Researcher: The target is a recombinase family protein from Paraburkholderia, possibly just one domain of it: MATGKRIGYARVSTEEQHLDLQLAALEAYGCDRVYSDHGISGGRFDRPGLRAALAAARTGSTLVVWRLDRLGRSLSDLATLVGNLGQRGVRIVSLTESLDTGSASGRFTFHMLAALAEFERG

The starting binder is a nanobody: DVQLVESGGGLVQPGGSLRLSCAASGDIFRIESIGWYRQAPGKQRELVATIFRSGRTIYADSVKGRFTISRDNAKNTVYLQMNSLRPEDTAVYYCNAGTRISPNGMQRYWGQGTLVTVSS

The predicted pose of the binder on its target:
Amino acid sequence: MATGKRIGYARVSTEEQHLDLQLAALEAYGCDRVYSDHGISGGRFDRPGLRAALAAARTGSTLVVWRLDRLGRSLSDLATLVGNLGQRGVRIVSLTESLDTGSASGRFTFHMLAALAEFERG
Amino acid sequence: DVQLVESGGGLVQPGGSLRLSCAASGDIFRIESIGWYRQAPGKQRELVATIFRSGRTIYADSVKGRFTISRDNAKNTVYLQMNSLRPEDTAVYYCNAGTRISPNGMQRYWGQGTLVTVSS
């Protein structure tokens, strides 16, 4: 497998054992590099692990997370991030939601959810 | 900066056993986990088992109760004891080490792979 093609991101607030399980899932998917953040409190605004993961993602890379909520605090932030990554040719996979923007069904699902959220939430 | 050498693969009949070894060298103090992945022809690579620095272990559901991962720190070697082998366990088995490259980042290193064939 090509080094740097699949980049994992994990985030936990309190439990090292939960991070180990996220790391194992990311490794099973074939992530060559994994970045993480250990948030201890709700006052933490900086996510250097996520920033490093986003910087490592190049055209043709896949960003892999355990759940979509690891990427953002709000649907608006998530939609912006997914859009920016898509423009750069970066595919997104969420293991728990079984969602993959590299597939036609996954891209369709993301577009439909984004459109629905914008229409219903204003 | 980490090198991994697998051994112990081979041909075995269904119901048999094999023990795989993965010897680690290089910058071994940065290793946070060593584990085994496998890849069957035409399939995606999948996790088999991992052992962490803490001693915690994780197994794929398909191998729980049949495979055991263990570590010999004096030899910097991780073992995978594979019992009750089935034809679907046939694959190339790769050793993998996760090393810390920054406070927030891990890099994985892979061995060359060792073939396990379970044939009736």

How does it sit on the target?

Modeller: All structures and binding outcomes here are computed from modelled interfaces rather than measured. Numbering runs sequentially along each chain, not by an antibody scheme.

The binder's CDR2 and framework lie against a target helix: Arg56 meets its Gln17, Phe52 its Asp20, Ile58 its Ala24, Leu47 its Ala28, and Tyr37 both Glu27 and Ala28. CDR3 follows a target strand, with Asn104 and Met106 making backbone hydrogen bonds to the strand's Ser36 and Val34. Binder Gln107 hydrogen-bonds to target Arg33, and binder Arg108 forms a salt bridge with target Asp32.

Researcher: How does leucine in place of Phe52, in CDR2, alter the interaction?

Modeller: The predicted interaction is essentially unaltered, so the starting design remains the current lead. The phenylalanine ring rests on target Asp20. The leucine candidate has no reliable pose, so what replaces that contact is unclear.

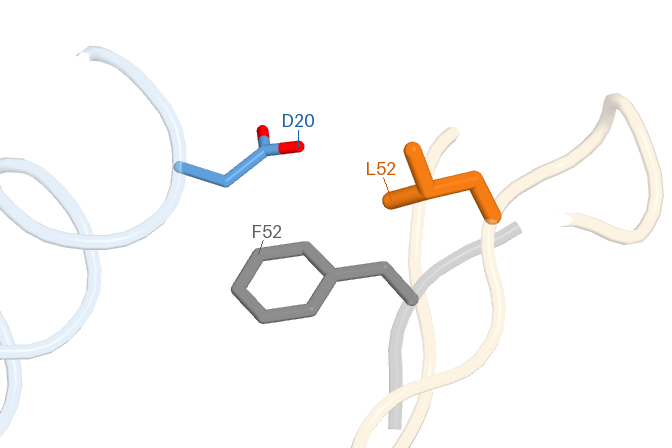
Leucine in place of binder Phe52 near target Asp20, with the old side chain gray, the new one orange and target residues blue. Here and below, any dashes link polar atoms that lie close in one sampled model; only those that persist from model to model count as bonds in the text.

Researcher: Is lysine in place of Arg53, also in CDR2, worth pursuing?

Modeller: Not for binding, which is predicted to stay about the same. Both side chains are positive, and neither makes a lasting contact with the target.

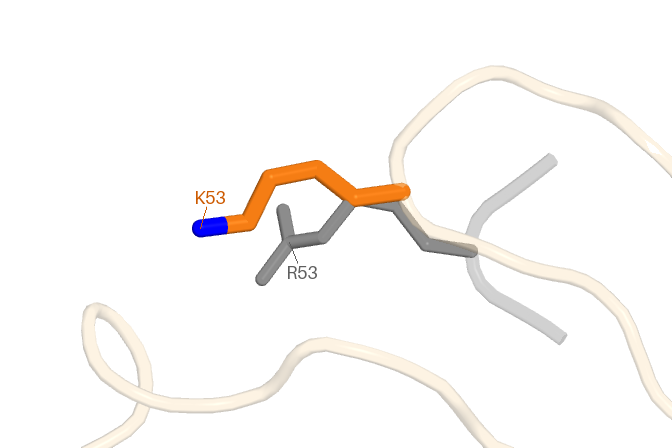
Lysine in place of binder Arg53, with no target residue near enough to draw.

Researcher: True or false: with isoleucine in place of Gly105, in CDR3, the candidate binds about as well as the current lead?

Modeller: True, as predicted. Glycine only grazes target Val34 and Tyr35, while isoleucine lies against Arg33 and Tyr35. Binder Trp110 also gains a hydrogen bond to target Asp32, yet these additions bring no clear benefit.

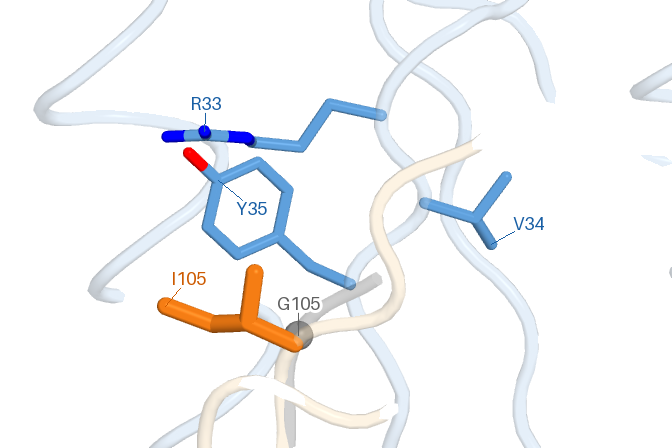
Isoleucine in place of binder Gly105, beside target Arg33, Val34 and Tyr35.

Researcher: What does isoleucine in place of Met106, in CDR3, do?

Modeller: It leaves predicted binding much as it is. The hydrogen bond to target Val34 survives, plausibly because it uses only backbone atoms. Elsewhere, binder Arg56 trades target Gln17 for a salt bridge with Asp20, and binder Tyr37 and Arg108 lose some packing.

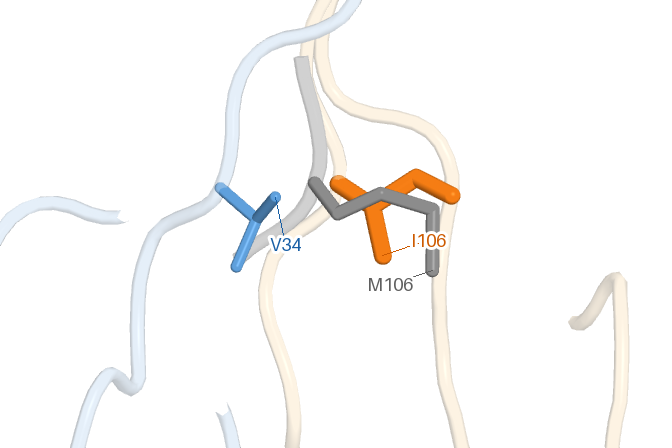
Isoleucine in place of binder Met106, beside target Val34.

Researcher: Is arginine in place of Gln107, in CDR3, worth pursuing?

Modeller: Not for binding; the prediction hardly moves. A hydrogen bond to target Arg33 gives way to two positive charges close together, which is normally unfavorable. Binder Arg56 leaves target Gln17 for salt bridges with Glu16 and Asp20, and these may compensate.

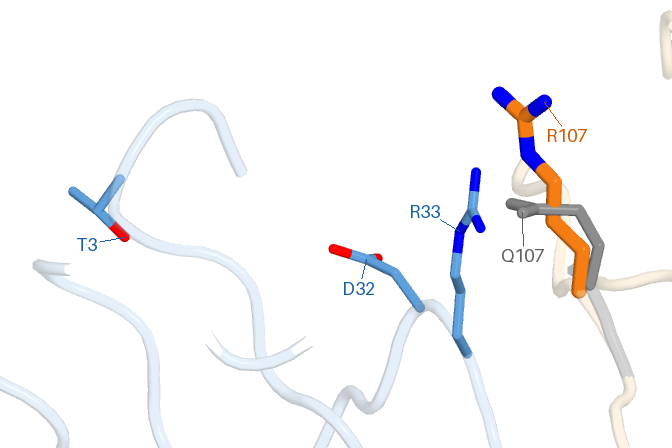
Arginine in place of binder Gln107, with target Thr3, Asp32 and Arg33.

Researcher: Suppose I claim that phenylalanine in place of Ile58, in CDR2, binds about as well as the current lead.

Modeller: The predictions agree. Isoleucine touches target Ala24, whereas the larger ring finds no consistent partner. Binder Arg56 also loses target Gln17, while binder Trp110 gains a hydrogen bond to target Asp32. The Ala24 contact seems dispensable in this design.

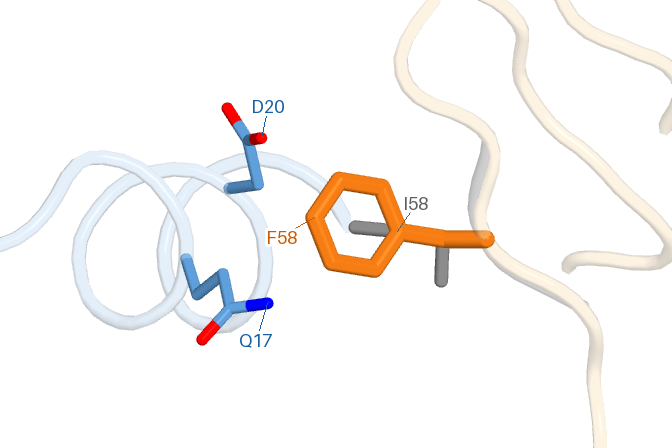
Phenylalanine in place of binder Ile58 near target Gln17 and Asp20, with the old binder laid onto the new pose.

Researcher: How does valine in place of Ile58 change the interaction?

Modeller: No real change is predicted. Valine is similarly branched and one carbon shorter, but the pose is too uncertain to say whether it still reaches target Ala24.

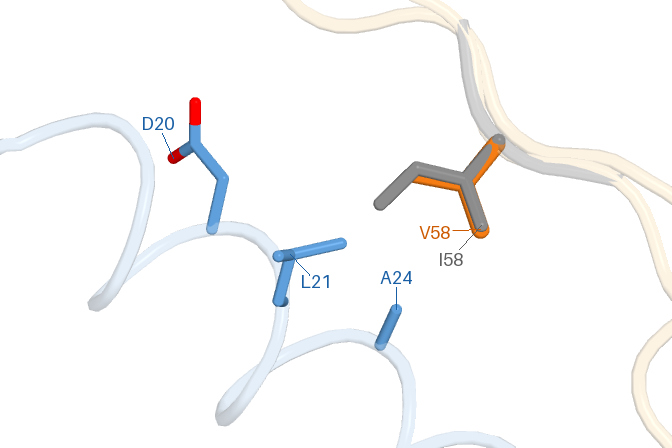
Valine in place of binder Ile58, laid onto the earlier design's pose near target Asp20, Leu21 and Ala24.

Researcher: Is proline in place of Arg56, in CDR2, worth pursuing?

Modeller: No, it is predicted to bind worse, so the starting design stays. Arginine lies against target Gln17, near the helix's acidic residues. Proline removes that reach and charge and constrains the backbone. Any of these might matter, but there is no dependable pose to distinguish them.

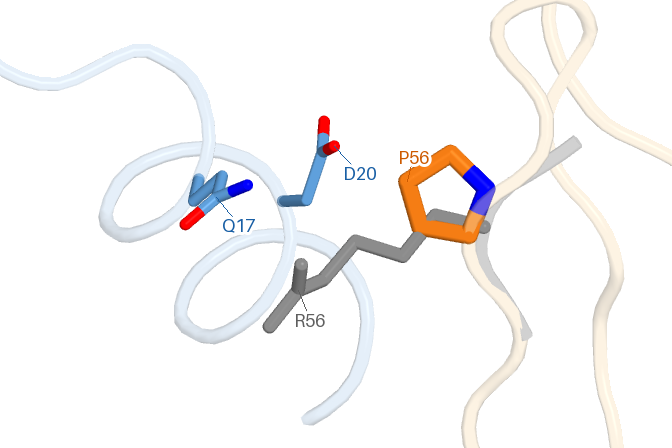
Proline in place of binder Arg56, laid onto the earlier design's pose near target Gln17 and Asp20.

Researcher: True or false: arginine in place of Gly105 about matches the current lead?

Modeller: False; it is predicted to bind better and becomes the current lead. Arginine lies against target Tyr35, which glycine only brushes. Binder Thr50 now hydrogen-bonds to target Glu27, and binder Phe52 reaches target Leu23. The binder loses its contacts from Tyr37 to Ala28, Arg56 to Gln17 and Gln107 to Arg33, in part or whole. Since isoleucine also meets Tyr35 without a benefit, the wider resettling may be what counts.

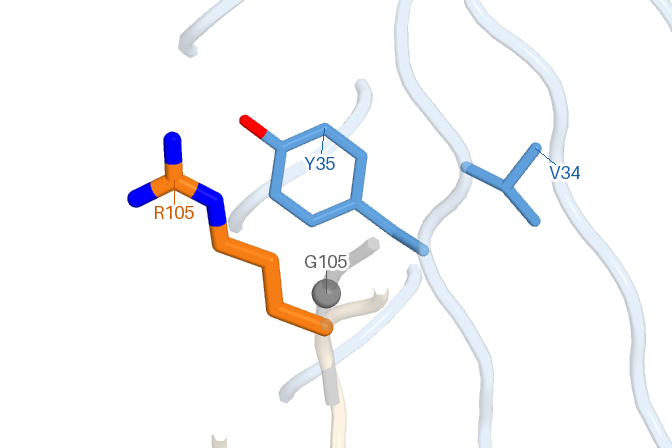
Arginine in place of binder Gly105, beside target Val34 and Tyr35.

Researcher: With Arg105 present, how does leucine in place of Phe52 alter the interaction?

Modeller: The predicted interaction is greatly diminished, so Phe52 stays. Its ring now spans target Asp20, Leu23 and Ala24, and the smaller leucine probably cannot cover that surface, though its candidate has no trustworthy pose. An edit that is neutral in one design can be costly once the residue has more to do.

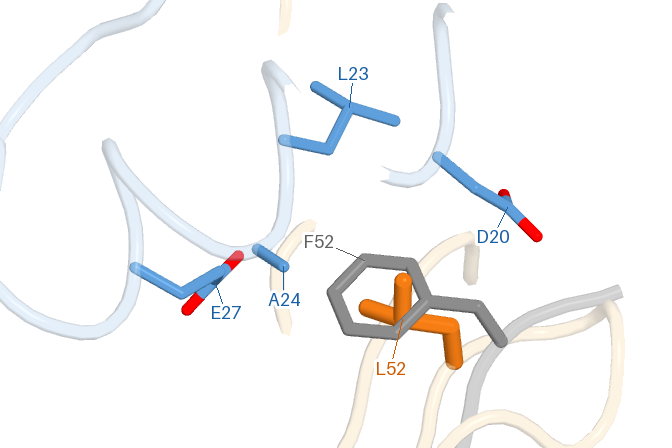
Leucine in place of binder Phe52, near target Asp20, Leu23, Ala24 and Glu27.

Researcher: Is aspartate in place of Gln107 worth pursuing?

Modeller: Yes, it is predicted to bind better, and it joins Arg105 in the current lead. Glutamine has no stable target contact by now, whereas aspartate forms a salt bridge with target Arg33. Binder Arg105 also comes to rest against Arg33. Charge complementarity is the likely explanation, since arginine at 107 brings no gain in the starting design.

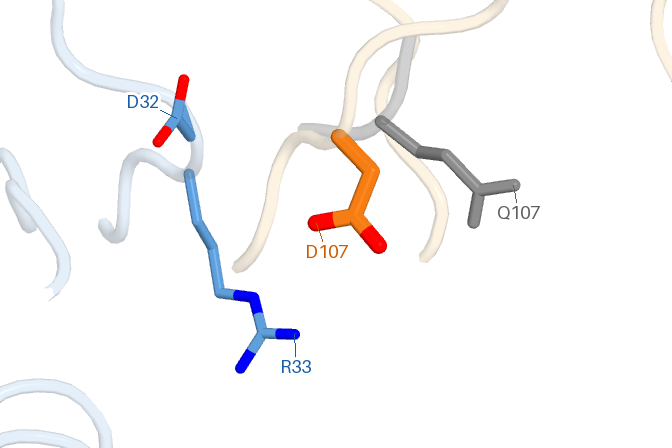
Aspartate in place of binder Gln107, beside target Asp32 and Arg33.

Researcher: Would arginine in place of Asn104, in CDR3, bind about as well as the current lead?

Modeller: No, the prediction is worse, so Asn104 stays. Arginine keeps the backbone pairing with target Ser36 and the packing on Pro48 and Gly49, and forms a salt bridge with Asp37. However, asparagine's additional hydrogen bond to the Ser36 backbone disappears, as does binder Arg100's bond to Ser36. Those losses seem to outweigh the salt bridge and a new bond from binder Tyr37 to the target's Glu27 backbone.

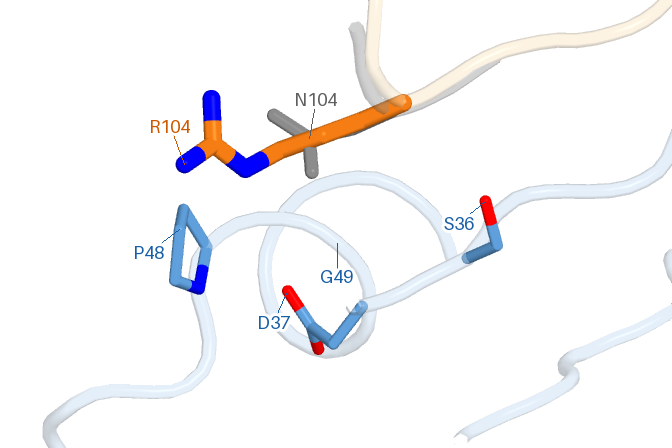
Arginine in place of binder Asn104, with target Ser36, Asp37, Pro48 and Gly49.

Researcher: What effect does serine in place of Arg105 have?

Modeller: Predicted binding is about unchanged, and Arg105 is retained. Serine still touches target Tyr35. It gives up the packing against target Arg33 but also removes a nearby like charge, and these may cancel. In this design, position 105 apparently needs neither length nor positive charge.

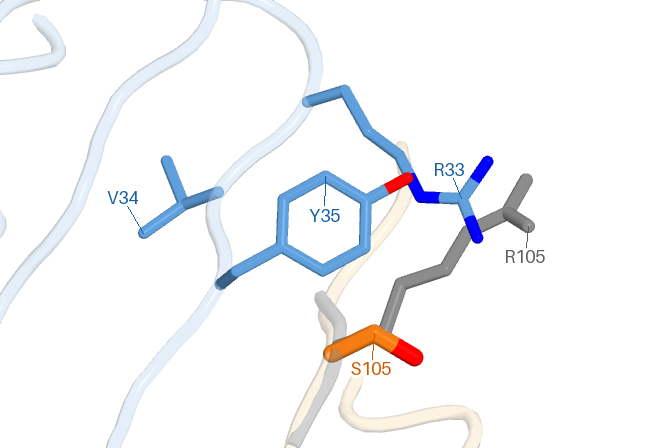
Serine in place of binder Arg105, beside target Arg33, Val34 and Tyr35.

Researcher: Is glycine in place of the binder's Glu32, in CDR1, worth pursuing?

Modeller: No, weaker binding is predicted, so Glu32 stays. Neither residue holds a contact with the target, so the effect looks indirect. Binder Arg56, Ile58 and Arg100 lose contacts with target Leu21, Glu27 and Ser36, respectively. Glycine's flexibility may unsettle the neighboring loops.

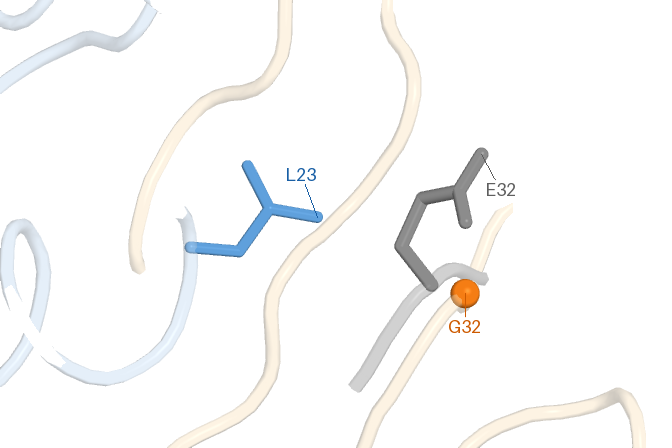
Glycine in place of binder Glu32, with target Leu23.

Researcher: True or false: leucine in place of Gly98, in CDR3, about equals the current lead?

Modeller: False; it is predicted to bind better and is carried forward with Arg105 and Asp107. Glycine has no regular target contact, while leucine meets target Leu23 on the helix and Val34 on the strand. Covering this hydrophobic patch probably drives the gain. Around target Asp20, binder Ser54 gains a backbone hydrogen bond, Arg56 loses its packing and salt bridge, and Glu32 brings a like charge close.

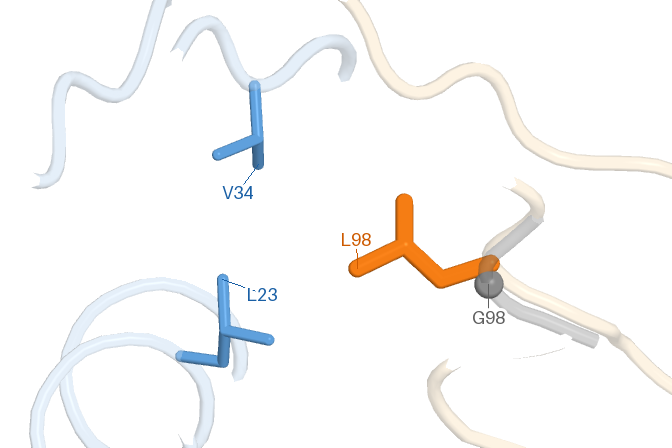
Leucine in place of binder Gly98, beside target Leu23 and Val34.

Researcher: How does histidine in place of Asn104 alter the interaction?

Modeller: It is predicted to be about the same, and Asn104 is kept. Histidine loses asparagine's hydrogen bond to target Asp37 but preserves both bonds to Ser36 and the packing on Pro48 and Gly49. Together with the arginine result, this suggests that Ser36 matters more than Asp37.

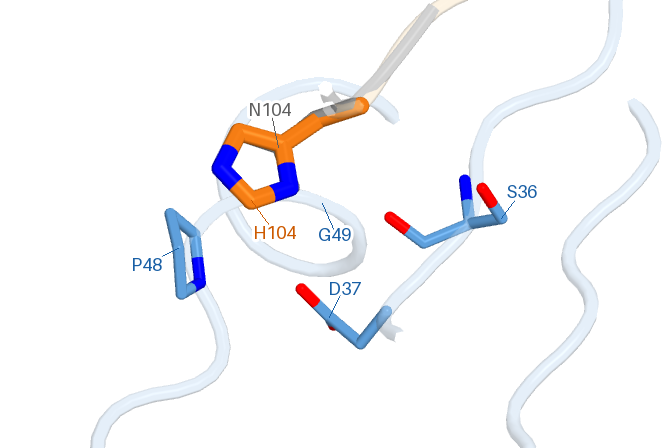
Histidine in place of binder Asn104, with target Ser36, Asp37, Pro48 and Gly49.

Researcher: Is valine in place of Ile58 worth pursuing in the current lead?

Modeller: Not for binding, which is predicted to hold level, so Ile58 stays. Valine keeps target Ala24 and exchanges Glu27 for Ala28. At target Asp20, binder Arg56 regains its salt bridge and Glu32's like charge recedes, while Phe52's packing and Ser54's backbone bond drop away. These shifts appear to balance.

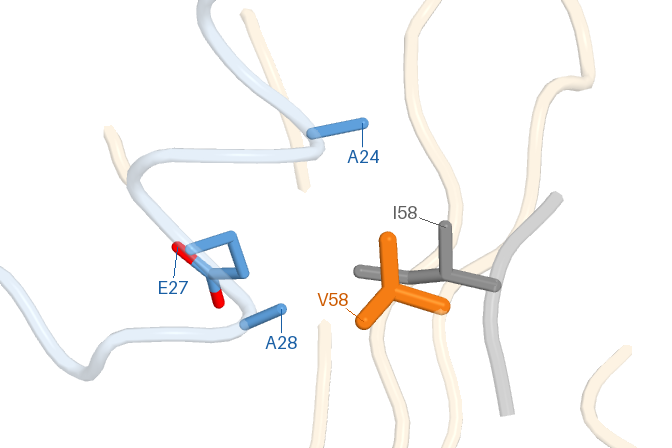
Valine in place of binder Ile58, beside target Ala24, Glu27 and Ala28.

Researcher: Which design is best overall?

Modeller: The one with leucine in place of Gly98, arginine in place of Gly105 and aspartate in place of Gln107: DVQLVESGGGLVQPGGSLRLSCAASGDIFRIESIGWYRQAPGKQRELVATIFRSGRTIYADSVKGRFTISRDNAKNTVYLQMNSLRPEDTAVYYCNALTRISPNRMDRYWGQGTLVTVSS

It is predicted to bind far better than the starting design, with moderate confidence in the modelled interface.

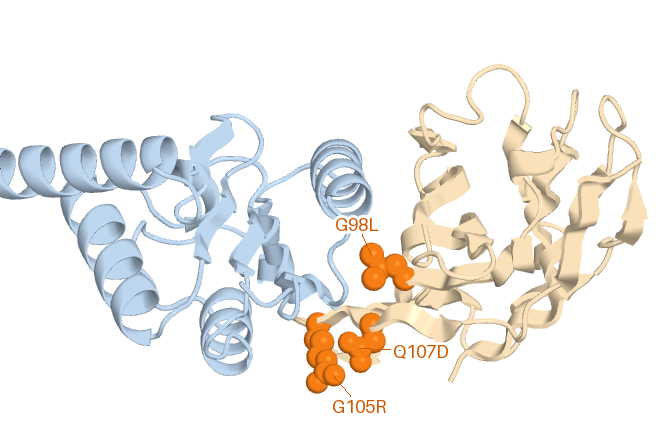
The whole final complex, with the target pale blue, the binder pale orange and side chains that differ from the start as orange spheres.

Researcher: What does this target want from a binder?

Modeller: The predictions favor gripping its helix and strand together. On the helix, they favor Phe52's broad ring across target Asp20, Leu23 and Ala24, while binder Tyr37, Thr50 and Arg108 give target Glu27 polar partners. Between helix and strand, they favor a hydrophobic side chain such as leucine at 98, covering target Leu23 and Val34 alongside binder Met106.

Along the strand, they favor backbone pairing from binder positions 104 and 106, asparagine or histidine at 104 to bond with target Ser36, and an acidic residue at 107 facing target Arg33. Binder position 105 accepts arginine or serine against target Tyr35, and the edits at 53 and 58 make little predicted difference.

They argue against shrinking Phe52 to leucine once it spans the helix, and against proline at 56, glycine at binder position 32, and arginine at 104, whose salt bridge comes at the expense of hydrogen bonds to target Ser36.